Designing a nanobody against an archaeal DUF357 protein

The surface this nanobody covers is mostly helical, with a hydrophobic patch bordered by charged and polar side chains. It belongs to a DUF357 domain-containing protein from Candidatus Aenigmatarchaeota archaeon.

Target: MTEDLQTIAEREVARVDSIVERMSVIDQDRAASLRGVLMSYYQDCKGFFQAGKYLQCIEAAFICWAYVDAGLHLKVFSVPEDMQDIFTV

Starting nanobody: QVQLQESGGGLVQAGGSLRLSCAASGSEPIGLTMGWYRQAPGKEREFVAGIIGRIIEIYADSVKGRFTISRDNDTVYLQMNSLKPEDTAVYYCAAYSLEGLQGFDDRDYWGQGTQVTVSS

In silico complex, binder last:
């Protein structure tokens, strides 16, 4: 199957959906600001996809990933063991 | 308030090369995601290549292996090799900022376009 920009965006949205669904907040006070920004970009990601703005959607998805990765390093987020391979922890 | 200025278009023989440049200036040039789109007469504008940050490169299937996108600060480049007549189009630079959600359409910036013509 030929991979176009929409298909790439669909894959990245699905990946971020899975991350957001399966992650946990370990330390709510320390995570509050980081989680707020994460969820704002997650909303952006979904909104850009619905608007057909696929390059912007992909960028928002990578930003979401980076915020979760940062939260894992700071030990304010956790993810299941089978997801740890997609992060830098 | 971002302005995009394309350059580097022109006439070239099939199999030849061109390098497009797009300089972004204004209040938000740092952190922009940038890309190239093209539009041939009577066709819809189509995605060519995009760069997120300085390292994530995305290409339309029709240009993979022939075109390379790169970025130096607020200037994005499109190196176009092995050009074909079907690459003939006006090429547009596009950019956007992801500084919070205030309206998806407000953040898209487009250049004036540069003509690329590939002759047989």
């Amino acid at each position: 199957m030929t991979e176009d920009l929409q298909t790439i965006a669909e894959r990245e949205v699905a990946r971020v959906d899975s991350i957001v669904e399966r992650m946990s907040v370990i330390d709510q006070d320390r995570a509050a600001s980081l989680r707020g920004v994460l969820m704002s970009y997650y909303q952006d990601c979904k909104g850009f996809f619905q608007a057909g703005k696929y390059l912007q959607c992909i960028e928002a998805a990578f930003i979401c990933w980076a915020y979760v990765d940062a939260g894992l390093h700071l030990k304010v987020f956790s993810v299941p063991e089978d997801m740890q391979d997609i992060f830098t922890v | 308030q971002v302005q995009l200025q394309e350059s580097g278009g022109g006439l070239v023989q099939a199999g030849g090369s061109l390098r497009l440049s797009c300089a972004a200036s204004g209040s938000e040039p740092i952190g922009l995601t940038m890309g190239w789109y093209r539009q041939a007469p009577g066709k819809e504008r189509e995605f060519v290549a995009g760069i997120i940050g300085r390292i994530i490169e995305i290409y339309a299937d029709s240009v993979k292996g022939r075109f390379t996108i790169s970025r130096d600060n607020d200037t994005v480049y499109l190196q176009m090799n092995s050009l074909k007549p079907e690459d003939t189009a006006v090429y547009y630079c596009a950019a956007y900022s992801l500084e919070g959600l205030q309206g998806f359409d407000d953040r898209d910036y487009w250049g004036q376009g540069t003509q690329v013509t590939v002759s047989s």

Every structure and change in binding here is a computed prediction, not a measurement. Numbering runs sequentially along each chain rather than following an antibody scheme. Edits are always to the binder, and each candidate is built on and compared with the best design so far, called the template.

In CDR1, T33 rests against target L55 and hydrogen-bonds to target E59. What does T33→N do?

Result: The candidate is predicted to bind more weakly, has no reliable pose and is dropped. Asparagine can still donate hydrogen bonds, but probably fits less well than threonine, whose methyl group suits a neighbouring leucine.

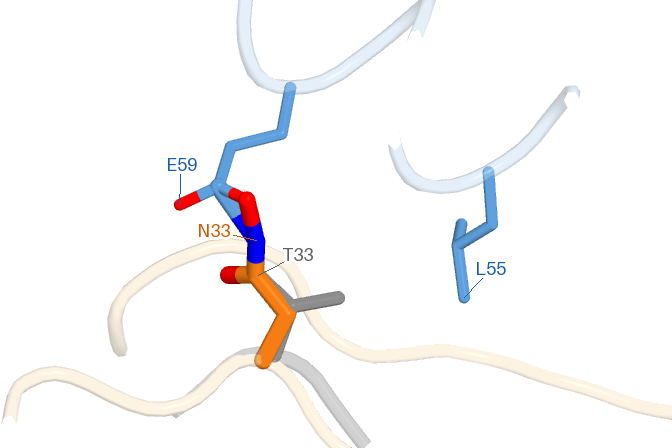
T33→N beside target L55 and E59, with the old side chain gray, the new one orange and target residues blue. Only one of the repeated predictions is pictured each time, with dashes for its possible hydrogen bonds; the discussion ignores those that don't recur across predictions.

G50 in CDR2 grazes target L55, while D108 in CDR3 forms a salt bridge with target K53 and a hydrogen bond to target Q56. How does G50→E/D108→Y fare?

Result: The pair is predicted to impair binding, and the template stays. The pose is uncertain, but either placing a charge beside leucine or removing the lysine's partner could be costly.

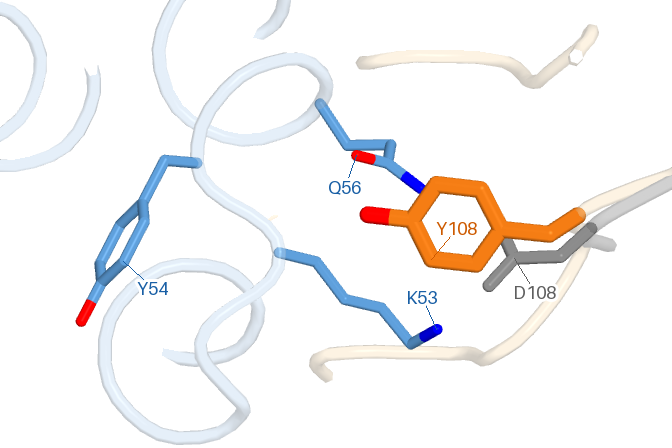
D108→Y near target K53, Y54 and Q56, overlaid on the earlier pose.

In CDR3, Y96 lies against target L55 and Q56, hydrogen-bonding to their backbone and to target E59. F104 covers target G47 and F48. What follows from Y96→F/F104→G?

Result: Predicted binding is about the same, so the template stays. F96 keeps the packing without the hydrogen bonds, and G104 makes no lasting contact. Neither the hydroxyl nor the ring at 104 seems essential.

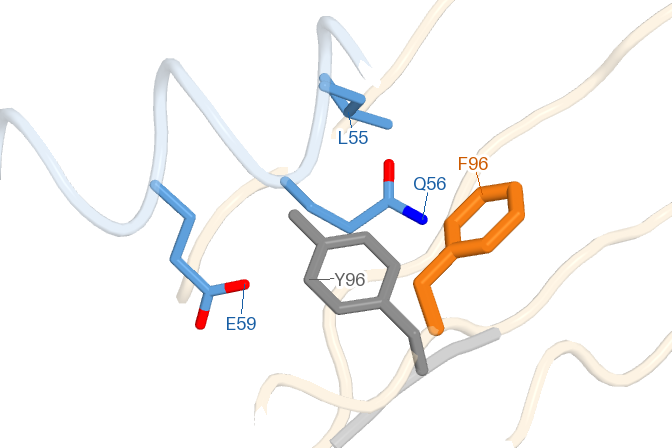
Y96→F with target L55, Q56 and E59.

What about T33→W/Y96→E/D105→Q/D108→G? T33 and Y96 both meet target L55 and E59, D108 pairs with target K53, and D105 in CDR3 has no regular partner.

Result: By the model, this candidate is less likely to bind, and it is discarded without a dependable pose. Crowding at 33, an acid near target E59 and the missing salt bridge are all plausible causes.

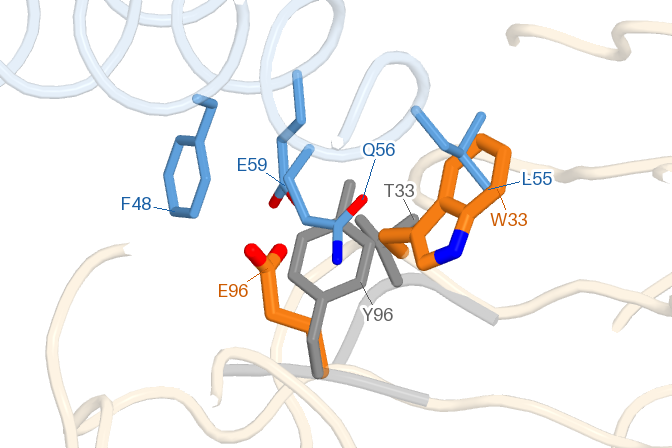
Y96→E and T33→W with target F48, L55, Q56 and E59, overlaid on the earlier pose.

G31 in CDR1 makes no consistent contact. In CDR2, I52 touches target L55, I58, E59 and F62, and I56 touches target F62. L98 in CDR3 sits among target Y41, F48, E59 and A60. What comes of G31→N/I52→V/I56→L/L98→R?

Result: Weaker binding is predicted, with no trustworthy pose, and the edits are dropped. A long, charged arginine may suit the largely nonpolar site at 98 poorly, though it is not tested alone.

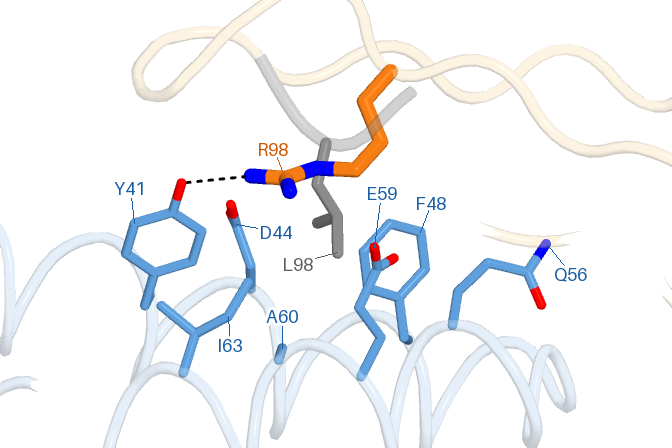
L98→R amid target Y41, D44, F48, Q56, E59, A60 and I63.

Tyrosine has a hydroxyl, like the threonine that meets target L55 and E59. What happens with T33→Y?

Result: This edit is predicted to impair binding and is not kept. The model cannot place the binder reliably. Asparagine and tyrosine both fall short alone, suggesting that threonine's compact, branched shape matters.

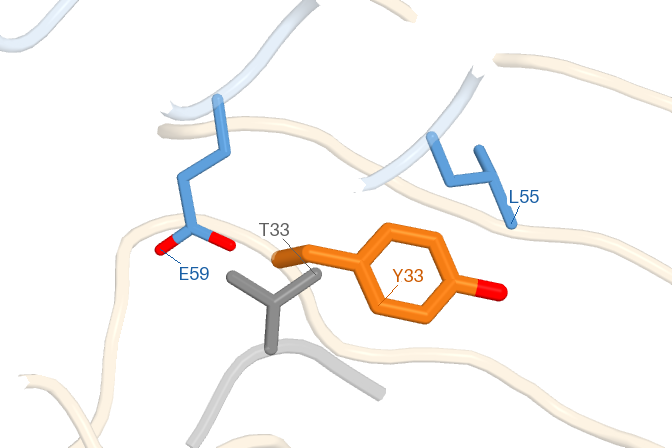
T33→Y beside target L55 and E59.

M34 in CDR1 only brushes target L55, and the binder's I58 in CDR2 touches the target's own I58. How does M34→L/I58→M compare?

Result: The candidate is predicted to bind more weakly and is set aside, its pose unresolved. Both swaps remain hydrophobic, and the contacts do not explain the loss.

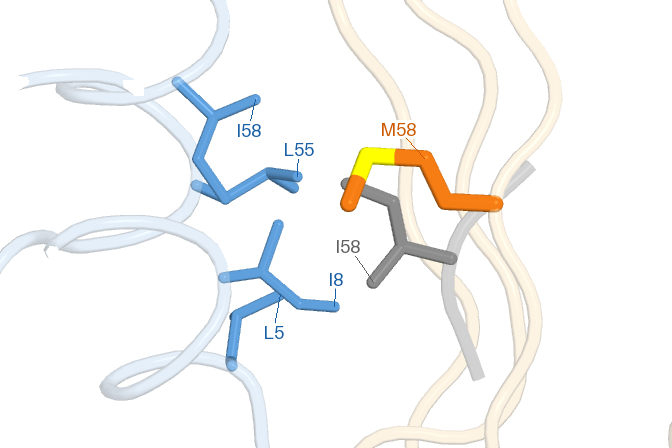
I58→M with target L5, I8, L55 and I58.

G53 in CDR2 has no stable contact, and L101 in CDR3 leans on target D44. What is the effect of G53→L/L101→I?

Result: The pair is predicted to improve binding and becomes the template. L53 reaches target E59 and I63, and the backbone of I101 hydrogen-bonds to target S40. The added nonpolar cover may outweigh the losses: L98 leaves target F48 and E59, and Y96 loses its bond to the target L55 backbone.

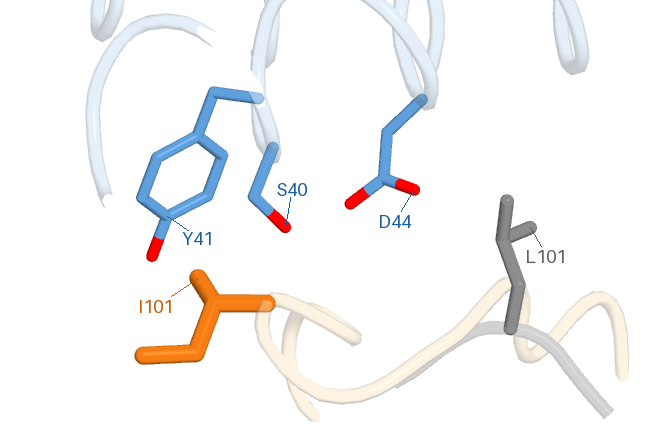
L101→I near target S40, Y41 and D44, with the old binder overlaid on the new pose.

L98 now lacks a regular partner, and its neighbour E99 lies close to target E59. Where does L98→I/E99→I lead?

Result: Tighter binding is predicted, and both edits carry forward. I98 makes no lasting contact, but I99 nestles among target Y41, F48, E59, A60 and I63. Replacing charge repulsion with hydrophobic packing is the likely gain.

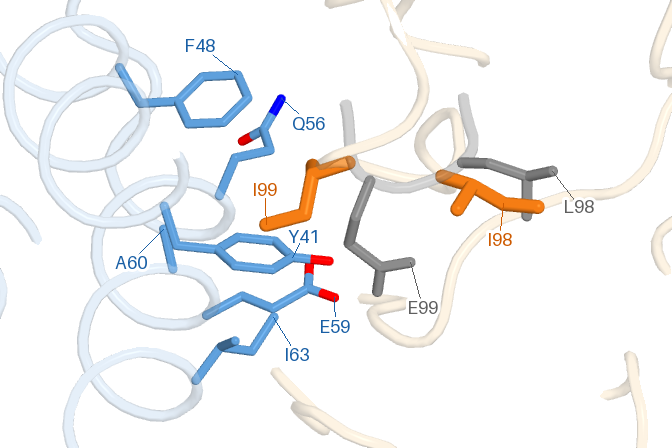
E99→I and L98→I with target Y41, F48, Q56, E59, A60 and I63.

What does L32→G/I56→L/Y96→W/I99→F bring? L32 in CDR1 grazes target E59, I56 touches target F62, Y96 meets target L55 and Q56, and I99 fills the site just described.

Result: The model finds this candidate far less likely to bind and gives no reliable pose, so the template stays. Larger rings at 96 and 99 may overfill their sites, although the other edits could contribute.

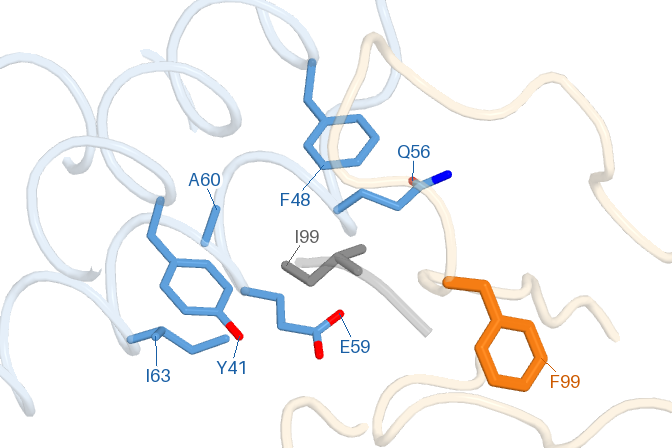
I99→F amid target Y41, F48, Q56, E59, A60 and I63, overlaid on the earlier pose.

G50 skims target L55, and G100 in CDR3 skims target Y41 and D44. D106 touches target K53 and makes a backbone hydrogen bond with it, while D108 bonds to target K53 and Q56. How does G50→V/G100→L/D106→S/D108→N do?

Result: It is predicted to bind much more weakly and is dropped, with no dependable pose. Removing both acids beside the lysine may hurt, as may adding bulk at the glycines.

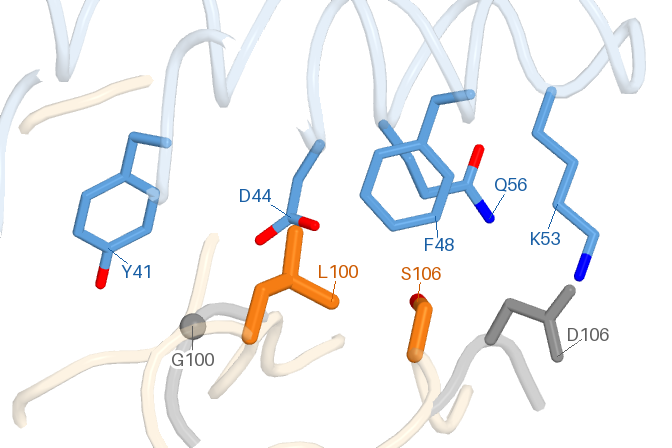
D106→S and G100→L with target Y41, D44, F48, K53 and Q56.

Y96 lies against target L55 and Q56, I101 now has no consistent contact, F104 touches target F48, and D106 meets target K53. What of Y96→F/I101→G/F104→G/D106→S?

Result: This set is predicted to improve binding and becomes the template. F96 keeps the packing. Backbone hydrogen bonds join G101 to target S40 and D44, and G104 to target D44. S106 touches target F48 and hydrogen-bonds to target K53 and Q56. I98 takes over target F48 and E59 from I99, which also leaves target Y41, and framework D61 comes near the like-charged target E3. The glycines may let the loop settle closer to the helix, but no edit earns the credit alone.

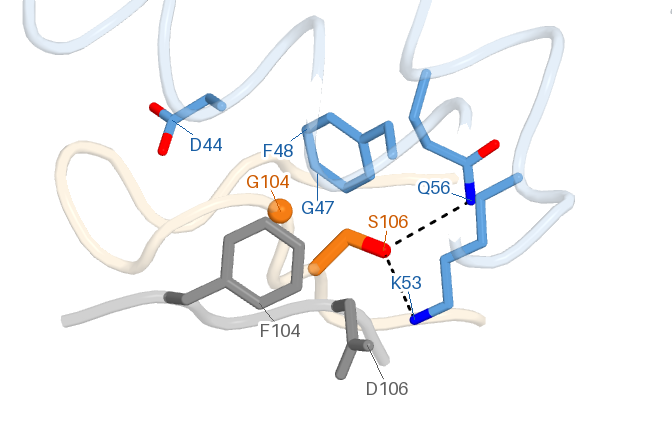
D106→S and F104→G with target D44, G47, F48, K53 and Q56.

L53 touches target E59 and I63, binder I58 meets target I58, F96 covers target L55 and Q56, and D105 grazes target F48. What does L53→P/I58→V/F96→I/D105→S yield?

Result: Much weaker binding is predicted, and the template stays. P53 loses the leucine's contacts and V58 shifts to target L5, while I96 and S105 keep their partners. Framework F47 and I52 both leave target L55. Losing this hydrophobic cover probably outweighs new contacts with target F62 and D4.

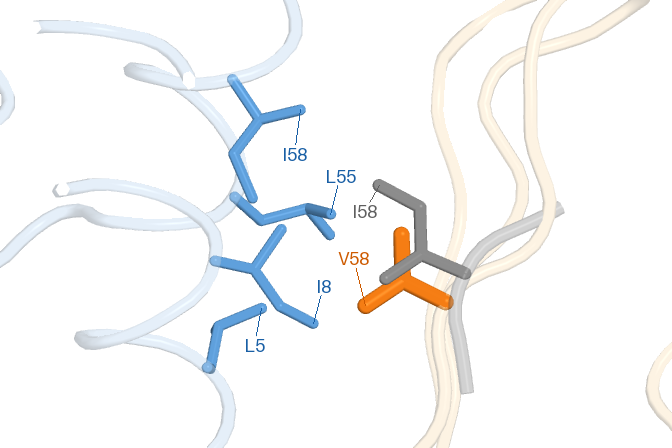
I58→V with target L5, I8, L55 and I58.

G100 now lightly touches target S40 and D44. What happens with G100→P?

Result: The candidate is predicted to bind more tightly and is carried forward. P100 rests against target Y41, and D61 no longer sits close to the charge of target E3, though S106 loses its bond to target K53. Proline probably offers the aromatic ring a nonpolar face while stiffening a glycine-rich loop.

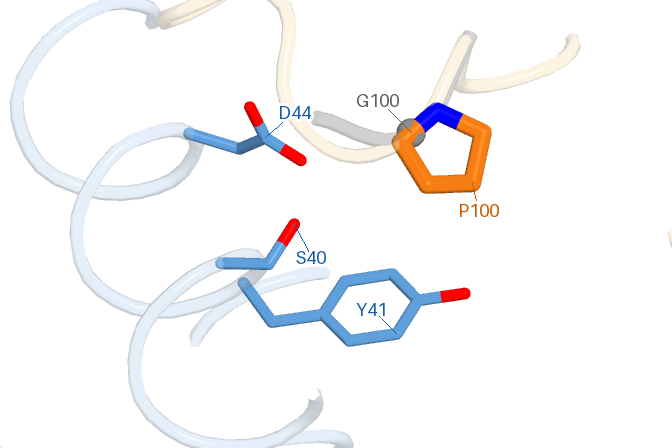
G100→P with target S40, Y41 and D44.

I52 touches target L55, I58 and E59, and binder I58 meets target I58. What does shortening both, I52→V/I58→V, do?

Result: Predicted binding is essentially unchanged, and the template stays. V52 keeps the same partners, while V58 merely brushes target L5 and I8. Both positions appear to tolerate a slightly smaller branched side chain here.

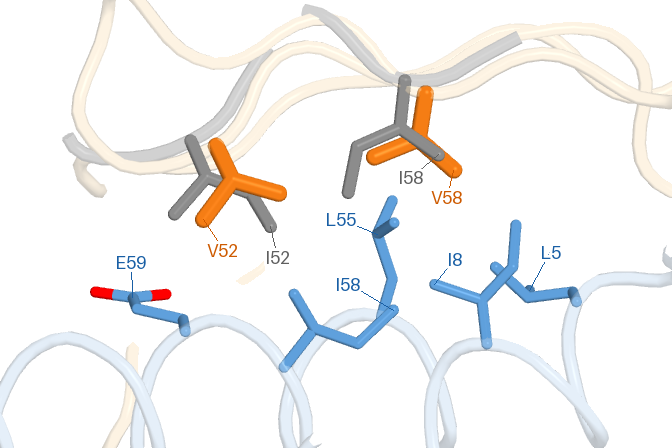
I52→V and I58→V with target L5, I8, L55, I58 and E59.

Neither I55 in CDR2 nor S97 in CDR3 has a regular partner, while D108 bonds to target K53 and Q56. How does I55→F/S97→R/D108→E fare?

Result: By the model, it is more likely to bind, and it becomes the template. F55 and R97 make no lasting contact, and E108 keeps the salt bridge but loses the bond to target Q56. These contacts do not explain the gain.

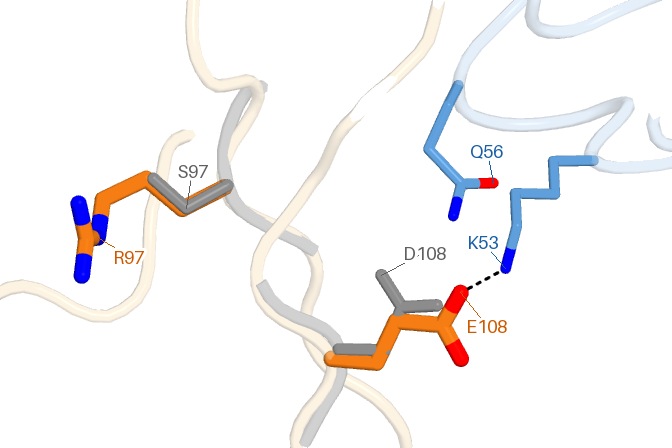
D108→E and S97→R with target K53 and Q56.

G50 skims target L55, F96 covers target L55 and Q56, and D105 skims target F48. What follows from G50→I/F96→T/D105→E?

Result: The edits are predicted to impair binding greatly and are discarded. I50 reaches target L5 and L55, T96 retains only target Q56, and E105 still skims target F48. F47 and I52 leave target L55, with F47 moving to target D4 and I8, and L53 trades target E59 for F62. Bulk at 50 may displace the binder, and threonine probably cannot replace the ring at 96.

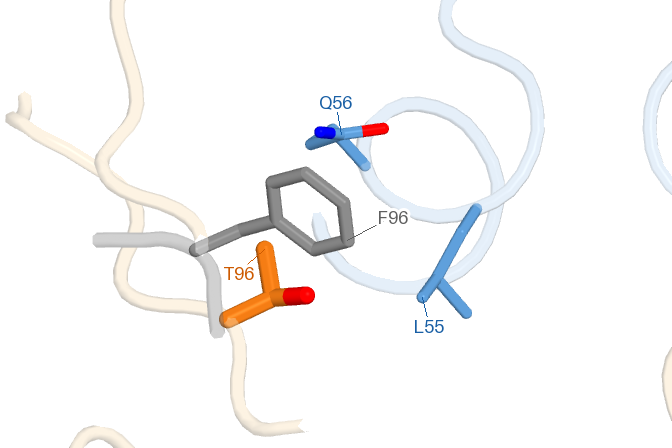
F96→T with target L55 and Q56.

I52 meets target L55, I58 and E59, while S106 touches target F48 and hydrogen-bonds to target Q56. What does I52→V/S106→P do?

Result: This candidate is predicted to bind far more weakly, so the template stays. V52 trades target I58 for F62, and L53 and I98 gain contacts. P106 touches target F48 and K53 but loses the hydrogen bond, and G104 loses its bond to target D44. Since I52→V was tolerated in an earlier pair, the proline is the likelier cause, perhaps by distorting CDR3.

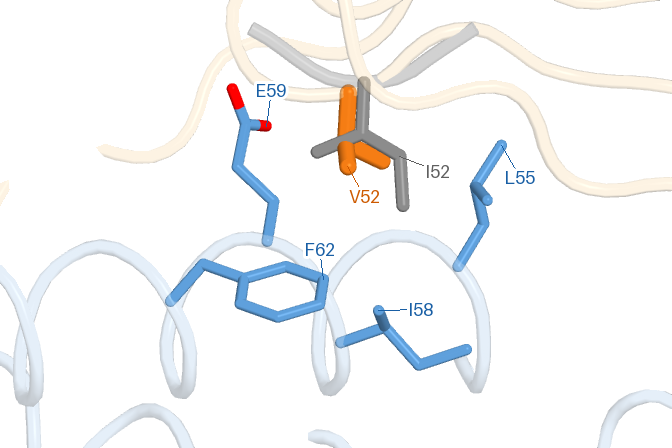
I52→V with target L55, I58, E59 and F62.

The best design is the template formed by I55→F/S97→R/D108→E. It is predicted to bind far more tightly than the start, and its modelled interface is confident. Altogether it carries G53→L/I55→F/Y96→F/S97→R/L98→I/E99→I/G100→P/L101→G/F104→G/D106→S/D108→E.

Final nanobody: QVQLQESGGGLVQAGGSLRLSCAASGSEPIGLTMGWYRQAPGKEREFVAGIILRFIEIYADSVKGRFTISRDNDTVYLQMNSLKPEDTAVYYCAAFRIIPGQGGDSREYWGQGTQVTVSS

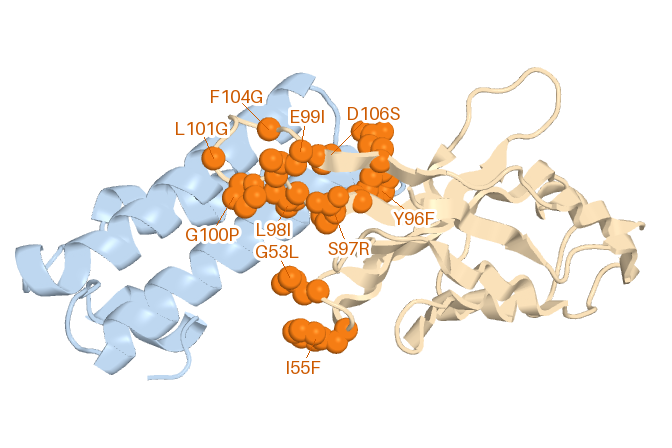
The final complex, with the target pale blue, the binder pale orange and side chains that differ from the start as orange spheres.

What does this target want from a binder? The predictions favor hydrophobic cover around target L55, supplied by T33, F47, I52 and an aromatic ring at 96, with T33 also hydrogen-bonding to target E59. Aliphatic side chains at binder 53, 56 and 98 extend that cover to target I63, F62 and F48 respectively, and framework D61 holds the edge at target T2 and E3.

In CDR3, the predictions favor proline at 100 against target Y41, then a glycine-rich stretch from 101 to 104 whose backbone bonds to target S40 and D44. They also favor a small polar residue at 106 for target Q56 and an acid at 108 for target K53.

The model argues against replacing T33 and against an acid at 99, near target E59. Side chains at 50, proline at 53 or 106, nonaromatic residues at 96 and loss of the charge at 108 also look best avoided, though each appears only in combination with other edits.